Biochemist: What is the target, and where does the binder sit?

Structural biologist: It is an ADF-H domain protein from Saccharomycetales yeasts. The site is one face of a helix, the N-terminal segment and a neighbouring loop and strands. Our minibinder has 79 residues and approaches with two helices. Every structure, gain, loss and neutral effect here is computed, not measured.

Biochemist: The target sequence is: MSTGLYTFSNDTLQRLRKFRFSSGKGDSMEALVCSINKDTYEIVPEDDEVTSMEELVDELPDNSPRFVVLSYPIKLSDGRLKVPLVLVYWIPPTCGQEQRMLYAGAVELVREKTGVAKVIKIDDEDDFEDIESQLL

The starting design, our current lead, is: HRPKTREELERDERDFRFLKIFFRDLVEREKARGVTEESYPDLRRILNSFDLRFPSIARRVRAFFEELIRRLREEVARQ

This is the structural model for those sequences.
């Protein structure tokens, strides 16, 4: 378990490491959705990894934030495969201000623990349809 | 370089109000856990996360944070 005000269990850290290791090996997207326990400030995975954008959007609540670790394969015009790994910061406009602050305080720690360089803020499910343009 | 709209000003004041509440609660949680020398860099890492997310109020948030930490150090020193 990490120390500090926000925490990850060792199991969660291991899942994040495994996710990162497996990213880039397939031709389909993978995503791991995480939330923060508001009472303990522990950052936890919500469910098993999802493998389609439809599943991902169905898992995102419309009134609560989430972190999404996203591996999104892109086939470039010259035939090369690029598999960016990013952190999506899901922060819908209807979420409460306490939740907005709770998640905002954790974004940099989650970025560091997931090993990604880029954070993409998304506040509307329709923005997932255009996510490829933000990954190139 | 345009001045802020009314909506932007109102959003900034709302965000700053809730950030102050959040940081006060965060310090109280840390006091309940027991303040150590690692508490201060932990709190600063959280401040840095807010700077990236709320740039339009970052200077005000930093000033508030520095005063909050100063008071925390004084309380700890009295124990």
């Amino acid at each position: 378990m990490s120390t500090g005000l926000y925490t990850f269990s060792n199991d969660t850290l291991q899942r994040l490491r495994k996710f990162r290791f497996s990213s880039g090996k397939g031709d389909s997207m993978e995503a791991l959705v995480c939330s923060i326990n508001k009472d303990t400030y522990e950052i936890v995975p919500e469910d098993d990894e999802v493998t389609s954008m439809e599943e991902l959007v169905d898992e995102l609540p419309d009134n609560s934030p989430r972190f999404v670790v996203l591996s999104y394969p892109i086939k470039l015009s010259d035939g090369r495969l690029k598999v960016p790994l990013v952190l999506v910061y899901w922060i819908p406009p209807t979420c409460g201000q306490e939740q907005r602050m709770l998640y905002a305080g954790a974004v940099e720690l989650v970025r560091e623990k997931t090993g990604v360089a880029k954070v993409i803020k998304i506040d509307d499910e329709d923005d997932f349809e255009d996510i490829e343009s933000q990954l190139l | 370089h345009r001045p802020k709209t009314r909506e932007e000003l109102e959003r900034d004041e709302r965000d700053f109000r809730f950030l102050k509440i959040f940081f006060r609660d965060l310090v109280e949680r840390e006091k309940a856990r027991g303040v150590t020398e690692e508490s201060y860099p932990d709190l600063r890492r959280i401040l840095n996360s807010f700077d990236l997310r709320f740039p339009s109020i970052a200077r005000r948030v930093r000033a508030f944070f520095e005063e909050l930490i100063r008071r925390l150090r004084e309380e700890v020193a009295r124990q």

Every mutation is in the binder. Is F18L with R29E something I'd regret ordering?

Structural biologist: Probably; predicted binding is far worse, with no reliable placement on the target. In the lead's first helix, Phe18 rests against target Gln97 and Met101, while Arg29 hydrogen-bonds to the backbone of target Asp39 and lies against Tyr41. Leucine offers less surface and glutamate cannot donate that bond, so either could be responsible.

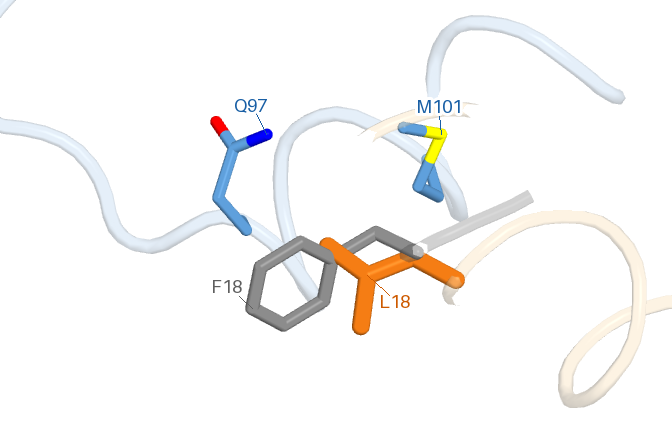
F18L beside target Gln97 and Met101, with the old side chain gray, the new one orange and target residues blue. Throughout, dashed lines are the polar contacts of just the one model drawn; the text follows the consensus of the predictions, so the two can differ.

Biochemist: Assess whether R29N with D42T damages binding.

Structural biologist: It does; predicted binding suffers badly, and the complex is uncertain. Asparagine can donate hydrogen bonds but may be too short to reach the target's Asp39 backbone. Binder Asp42, in the second helix, only grazes target Gly4, though its replacement may also matter.

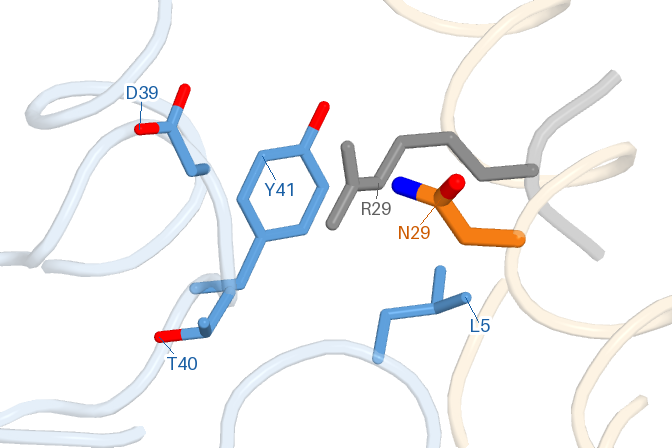
R29N with target Leu5, Asp39, Thr40 and Tyr41.

Biochemist: Does R33L with L43K hurt binding?

Structural biologist: Yes, it is predicted to hurt severely, leaving no dependable binding mode. In the lead, Arg33 skims target Gly4 and Leu5, and Leu43 nestles against that same leucine. Lysine would bring a charge to a hydrophobic contact, a plausible cost.

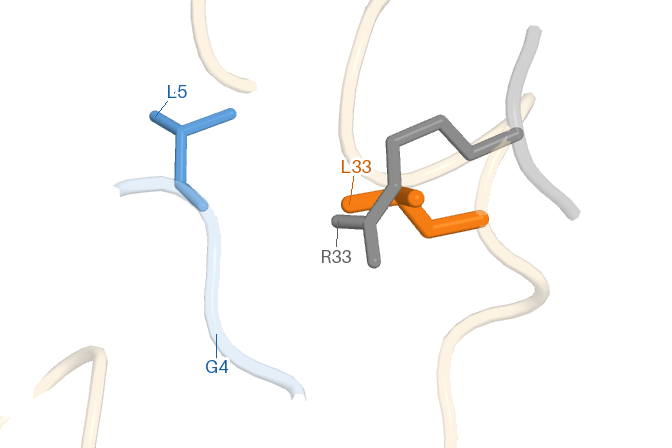
R33L near target Gly4 and Leu5.

Biochemist: Would F22Y with R29V disrupt binding?

Structural biologist: Yes, the predicted disruption is large, and the binder finds no convincing position. Its Phe22 normally sits among target Tyr41, Met101 and Leu102. Tyrosine adds a hydroxyl to that greasy patch, while valine removes Arg29's hydrogen-bond donor. I can't separate the effects.

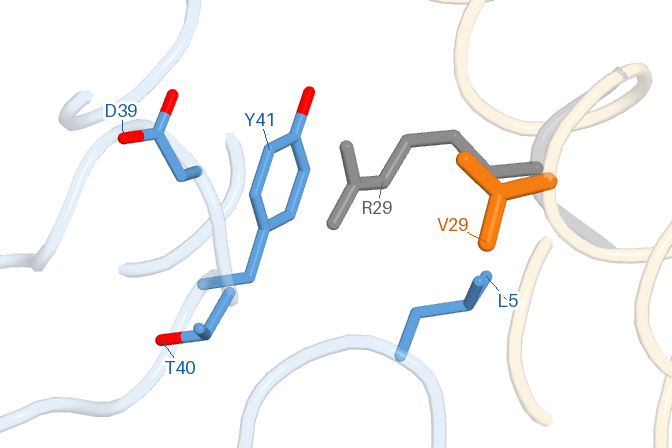
R29V laid onto the earlier design's pose, with target Asp39, Thr40 and Tyr41.

Biochemist: Does I46E with R53S gain or lose affinity compared with the current lead?

Structural biologist: It loses a great deal of predicted affinity, and its placement is unresolved. In the second helix, Ile46 covers target Leu5, Tyr6 and Gly105, and Arg53 stretches over target Tyr89, Ala104 and Val107. Glutamate would probably be costly to bury, and serine is too small to cover the same ground as arginine.

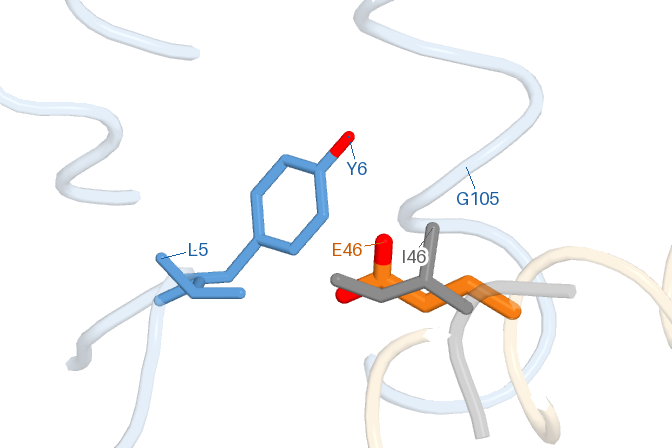
I46E laid onto the earlier design's pose, with target Leu5, Tyr6 and Gly105.

Biochemist: Would you expect R29M, E30I and L43Y together to help engage the target?

Structural biologist: No, they should hinder engagement greatly; no credible complex emerges. Binder Glu30 and Leu43 both touch target Leu5, and a branched isoleucine or bulky tyrosine might crowd it. Methionine keeps much of Arg29's length but cannot supply its hydrogen bond.

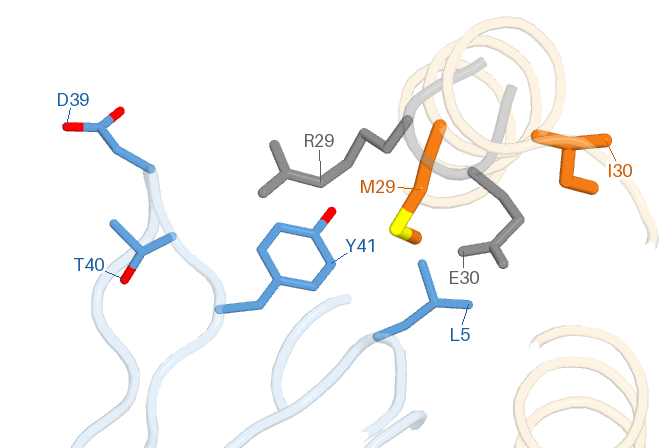
R29M and E30I laid onto the earlier design's pose, with target Leu5, Asp39 and Tyr41.

Biochemist: Would I regret ordering F22W, S49H and L52H together?

Structural biologist: Probably; computed binding falls sharply, with no trustworthy arrangement. The lead's Ser49 hydrogen-bonds to the backbone of target Ala104, Val107 and Glu108, and its Leu52 leans on Glu108. Histidine may not fit so close to that backbone, and tryptophan may overfill Phe22's place.

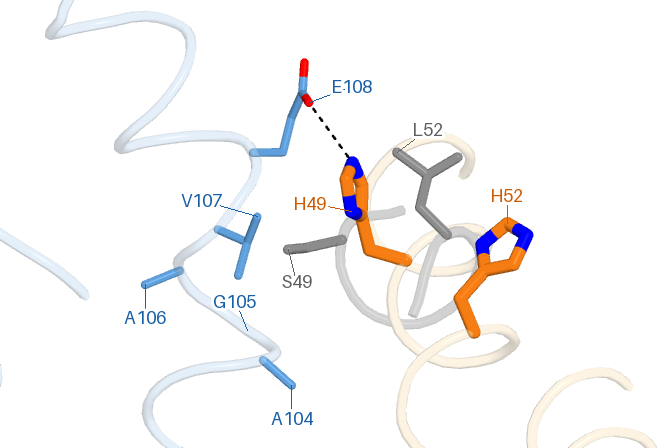
S49H and L52H beside target Ala104 through Glu108.

Biochemist: Assess whether R33F with L43V damages binding.

Structural biologist: It does; modelled binding suffers heavily, and the docking is uncertain. Valine is hydrophobic but shorter than Leu43, so it may fall short of target Leu5. Phenylalanine also puts a rigid ring where Arg33 brushes the target's N-terminal segment.

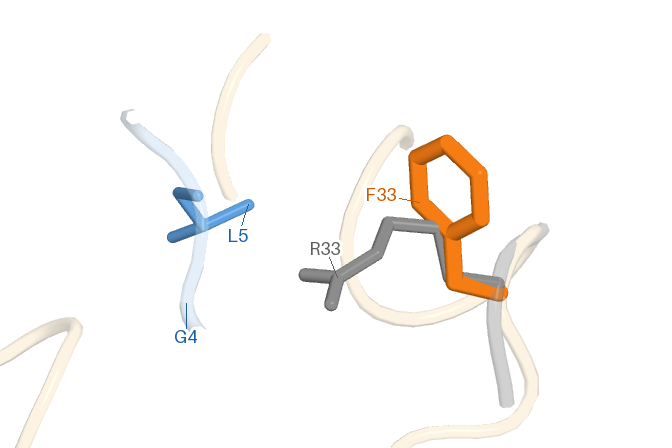
R33F laid onto the earlier design's pose, with target Gly4 and Leu5.

Biochemist: Do D15Y, F18L and F22Y together hurt binding?

Structural biologist: Yes, predicted binding is far worse, and the binder shifts. Its Tyr15 leans on target Met101, which Asp15 only grazed, but Leu18 loses Met101 and keeps just Gln97. Binder Tyr22 hydrogen-bonds to target Tyr6 and retains Met101 while giving up Tyr41 and Leu102. The second helix also loses contacts with target Leu5, Tyr89 and Glu108. A new hydrogen bond apparently cannot make up for the lost packing.

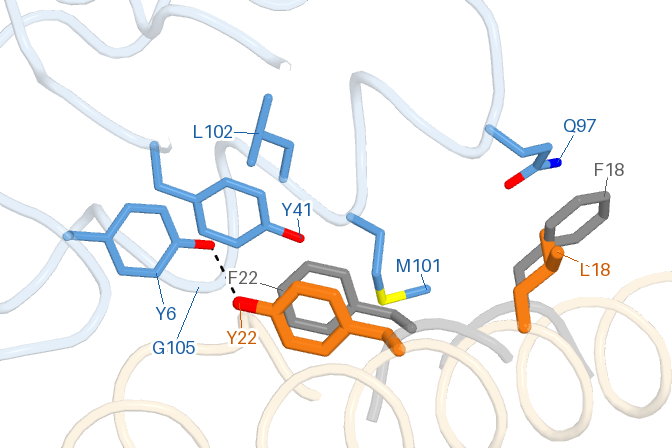
F22Y and F18L with target Tyr6, Tyr41, Gln97, Met101 and Leu102.

Biochemist: Would R33V with F50M disrupt binding?

Structural biologist: Yes, predicted binding is plainly weaker. Binder Met50 touches target Met101, Ala104 and Gly105, just as Phe50 does, while Val33 loses arginine's faint contact with the target. Such small contact changes don't explain the result.

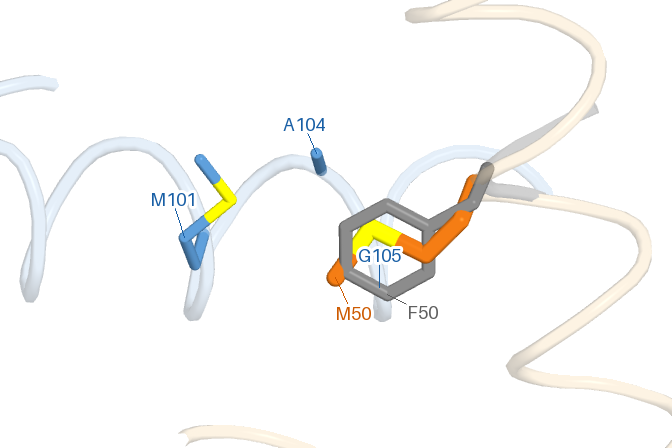
F50M against target Met101, Ala104 and Gly105.

Biochemist: Does combining R14E, F22D and F50Y gain or lose affinity?

Structural biologist: It loses heavily in the prediction, with no settled binding mode. Binder Arg14 only brushes target Gln97, but both phenylalanines contact Met101. Putting a carboxylate and a hydroxyl around that hydrophobic side chain is the likelier problem.

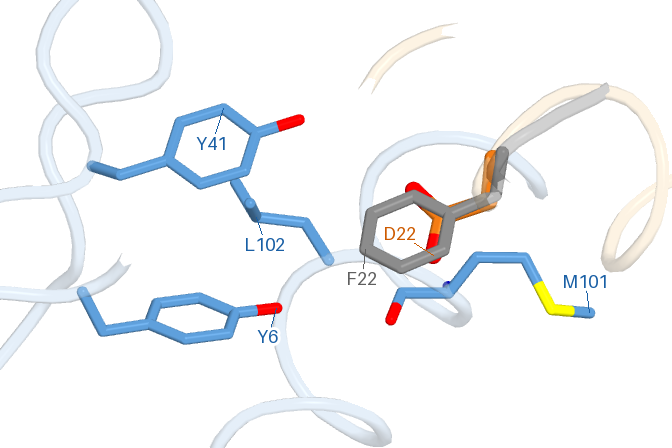
F22D laid onto the earlier design's pose, with target Tyr41, Met101 and Leu102.

Biochemist: Would you expect F22R, L43I and F54V to help?

Structural biologist: No, they should hinder engagement severely; the binder cannot be placed reliably. Its Phe54, in the loop after the second helix, covers target Met101 and Ala104. Valine shrinks that cover, arginine brings charge into Phe22's hydrophobic patch, and isoleucine changes the shape offered to target Leu5. Any could contribute.

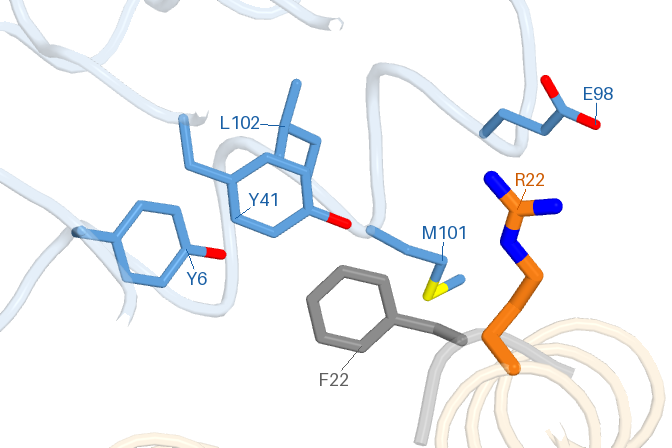
F22R laid onto the earlier design's pose, with target Tyr41, Met101 and Leu102.

Biochemist: Is R29M with S49Y an order I'd regret?

Structural biologist: Probably; predicted binding is much worse, without a well-defined complex. Both mutations replace side chains that hydrogen-bond to the target's backbone, and tyrosine probably needs more room than Ser49 has beside target Gly105.

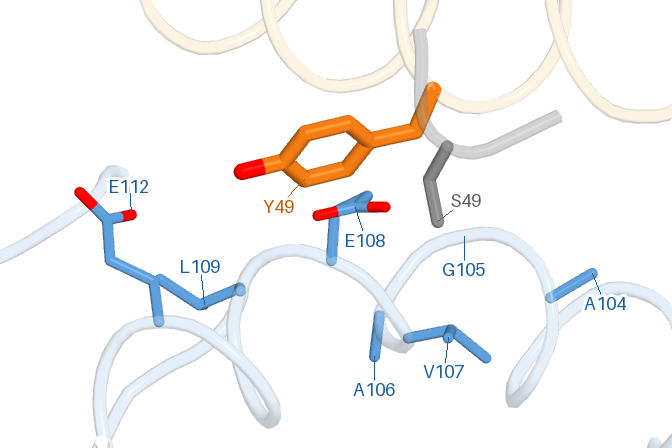
S49Y beside target Ala104 through Glu108.

Biochemist: Assess whether R14E, E30A and L52K together damage binding.

Structural biologist: They don't; predicted binding improves, and this design becomes the current lead. Binder Lys52 keeps leucine's contact with target Glu108 and adds a salt bridge, as its long chain and positive tip allow. Glu14 hydrogen-bonds to target Gln97, and Ala30 still touches target Leu5. Elsewhere, binder Arg29 gains a hydrogen bond to Tyr41, and binder Asp42 meets Gly4 and hydrogen-bonds to Leu5's backbone. The salt bridge is an appealing explanation, but no mutation is isolated.

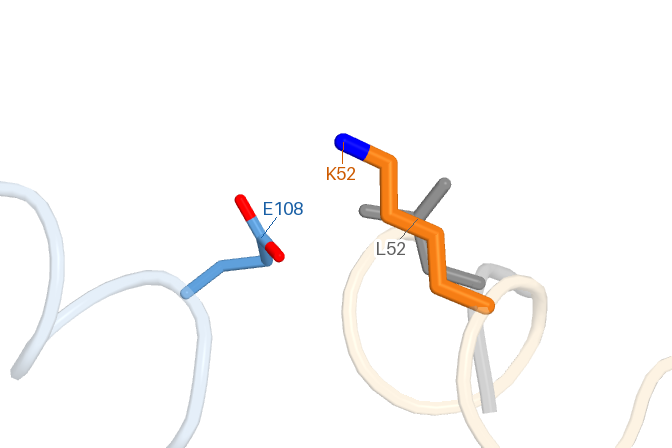
L52K beside target Glu108.

Biochemist: Does adding L19A and F50L hurt binding?

Structural biologist: No, it is predicted to help, and both are carried into the current lead. Binder Ala19 only skims target Met101, where leucine made firm contact, and Leu50 keeps Met101 and Ala104 but releases Gly105. Binder Asp15 trades a salt bridge with target Arg100 for a hydrogen bond to Gln97, Glu14 loses its bond to Gln97, and Phe18 reaches target Glu98. Smaller side chains may let the helices settle better, though the contacts don't establish that.

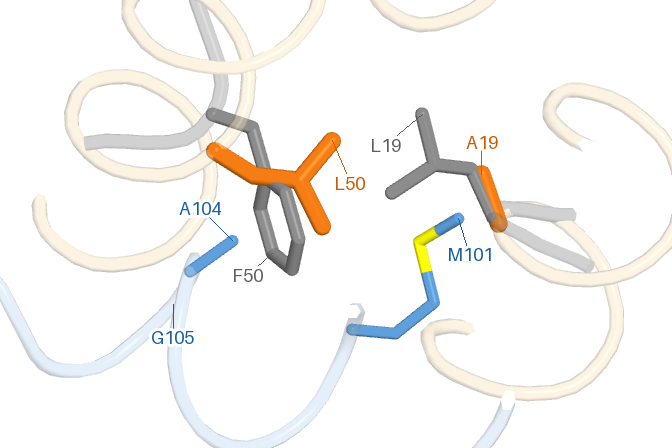
F50L and L19A with target Met101, Ala104 and Gly105.

Biochemist: Would R33M with R53Y disrupt binding?

Structural biologist: No, predicted binding looks about the same, so the lead stays. By now its Arg33 hydrogen-bonds to the backbone of target Thr3 and Gly4, which methionine merely brushes. Binder Tyr53 still covers target Tyr89, Ala104 and Val107 but lacks Arg53's current salt bridge with Glu108. Binder Leu50 gains a backbone hydrogen bond to Ala104, while Ser49 loses one to Gly105. Retained packing and such trades may offset the lost polar contacts.

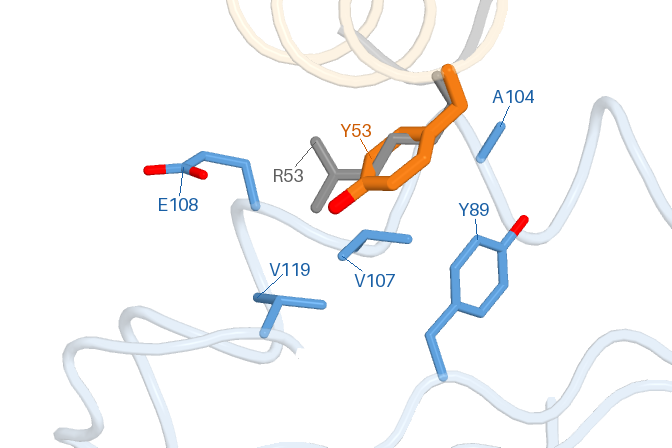
R53Y with target Tyr89, Ala104, Val107 and Glu108.

Biochemist: Does R29K with S49E gain or lose affinity against the current lead?

Structural biologist: It plainly loses predicted affinity. Binder Lys29 preserves the bond to target Asp39's backbone and the Tyr41 contact, and adds Thr40. Binder Glu49 still touches target Gly105 and Glu108 but loses serine's backbone hydrogen bonds, and the Lys52 salt bridge disappears too. I suspect S49E, which places an acid beside the target's Glu108, though R29K may share the blame.

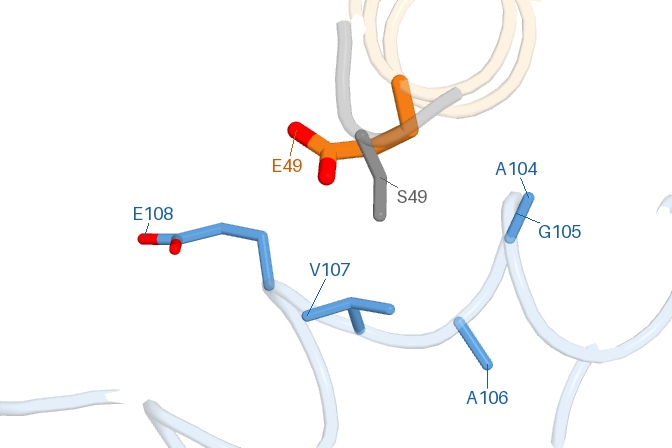
S49E beside target Ala104 through Glu108.

Biochemist: Would you expect L43D, R45L and K52N to help?

Structural biologist: No, they should hinder engagement greatly, and no reliable complex is predicted. Aspartate puts charge against target Leu5, and asparagine cannot keep Lys52's salt bridge with Glu108. Binder Arg45 only grazes target Glu112, though leucine removes any attraction there.

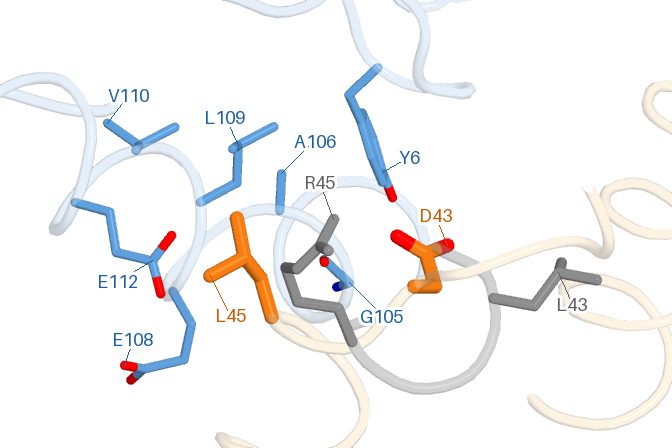
R45L and L43D laid onto the earlier design's pose, with target Tyr6, Glu108 and Glu112.

Biochemist: Which design comes out best?

Structural biologist: The one carrying R14E, L19A, E30A, F50L and L52K. Its predicted binding is far better than the start's, with a confidently modelled interface. Its sequence is: HRPKTREELERDEEDFRFAKIFFRDLVERAKARGVTEESYPDLRRILNSLDKRFPSIARRVRAFFEELIRRLREEVARQ

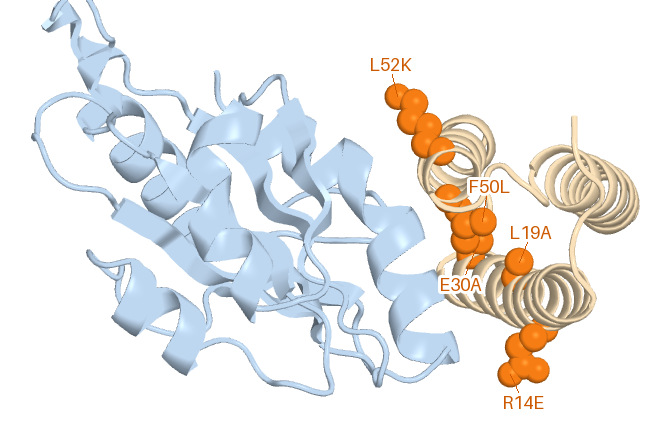
The final complex, with the target pale blue, the binder pale orange and side chains differing from the start as orange spheres.

Biochemist: So what does this target want from a binder?

Structural biologist: The predictions favor hydrophobic cover around target Met101 and Ala104, supplied by binder Phe18, Phe22, Leu50 and Phe54, and around target Leu5, supplied by Leu43 and Ile46. Bigger need not be better: the best design has alanine at binder positions 19 and 30, and leucine at 50.

They also favor a small hydrogen-bonding Ser49 against the target's backbone, a long donor like Arg29 reaching Asp39's backbone, and positive Lys52 near Glu108. Binder Glu14 and Asp15 offer polar partners for target Gln97. Position 53 appears to need enough side chain to cover target Tyr89 and Val107, whether arginine or tyrosine.

Avoid charge in the hydrophobic patches and bulk or acid at binder position 49. Every design replacing Phe22, Arg29, Leu43 or Ser49 is predicted to bind worse, although each carries other mutations, so those individual preferences remain inferences.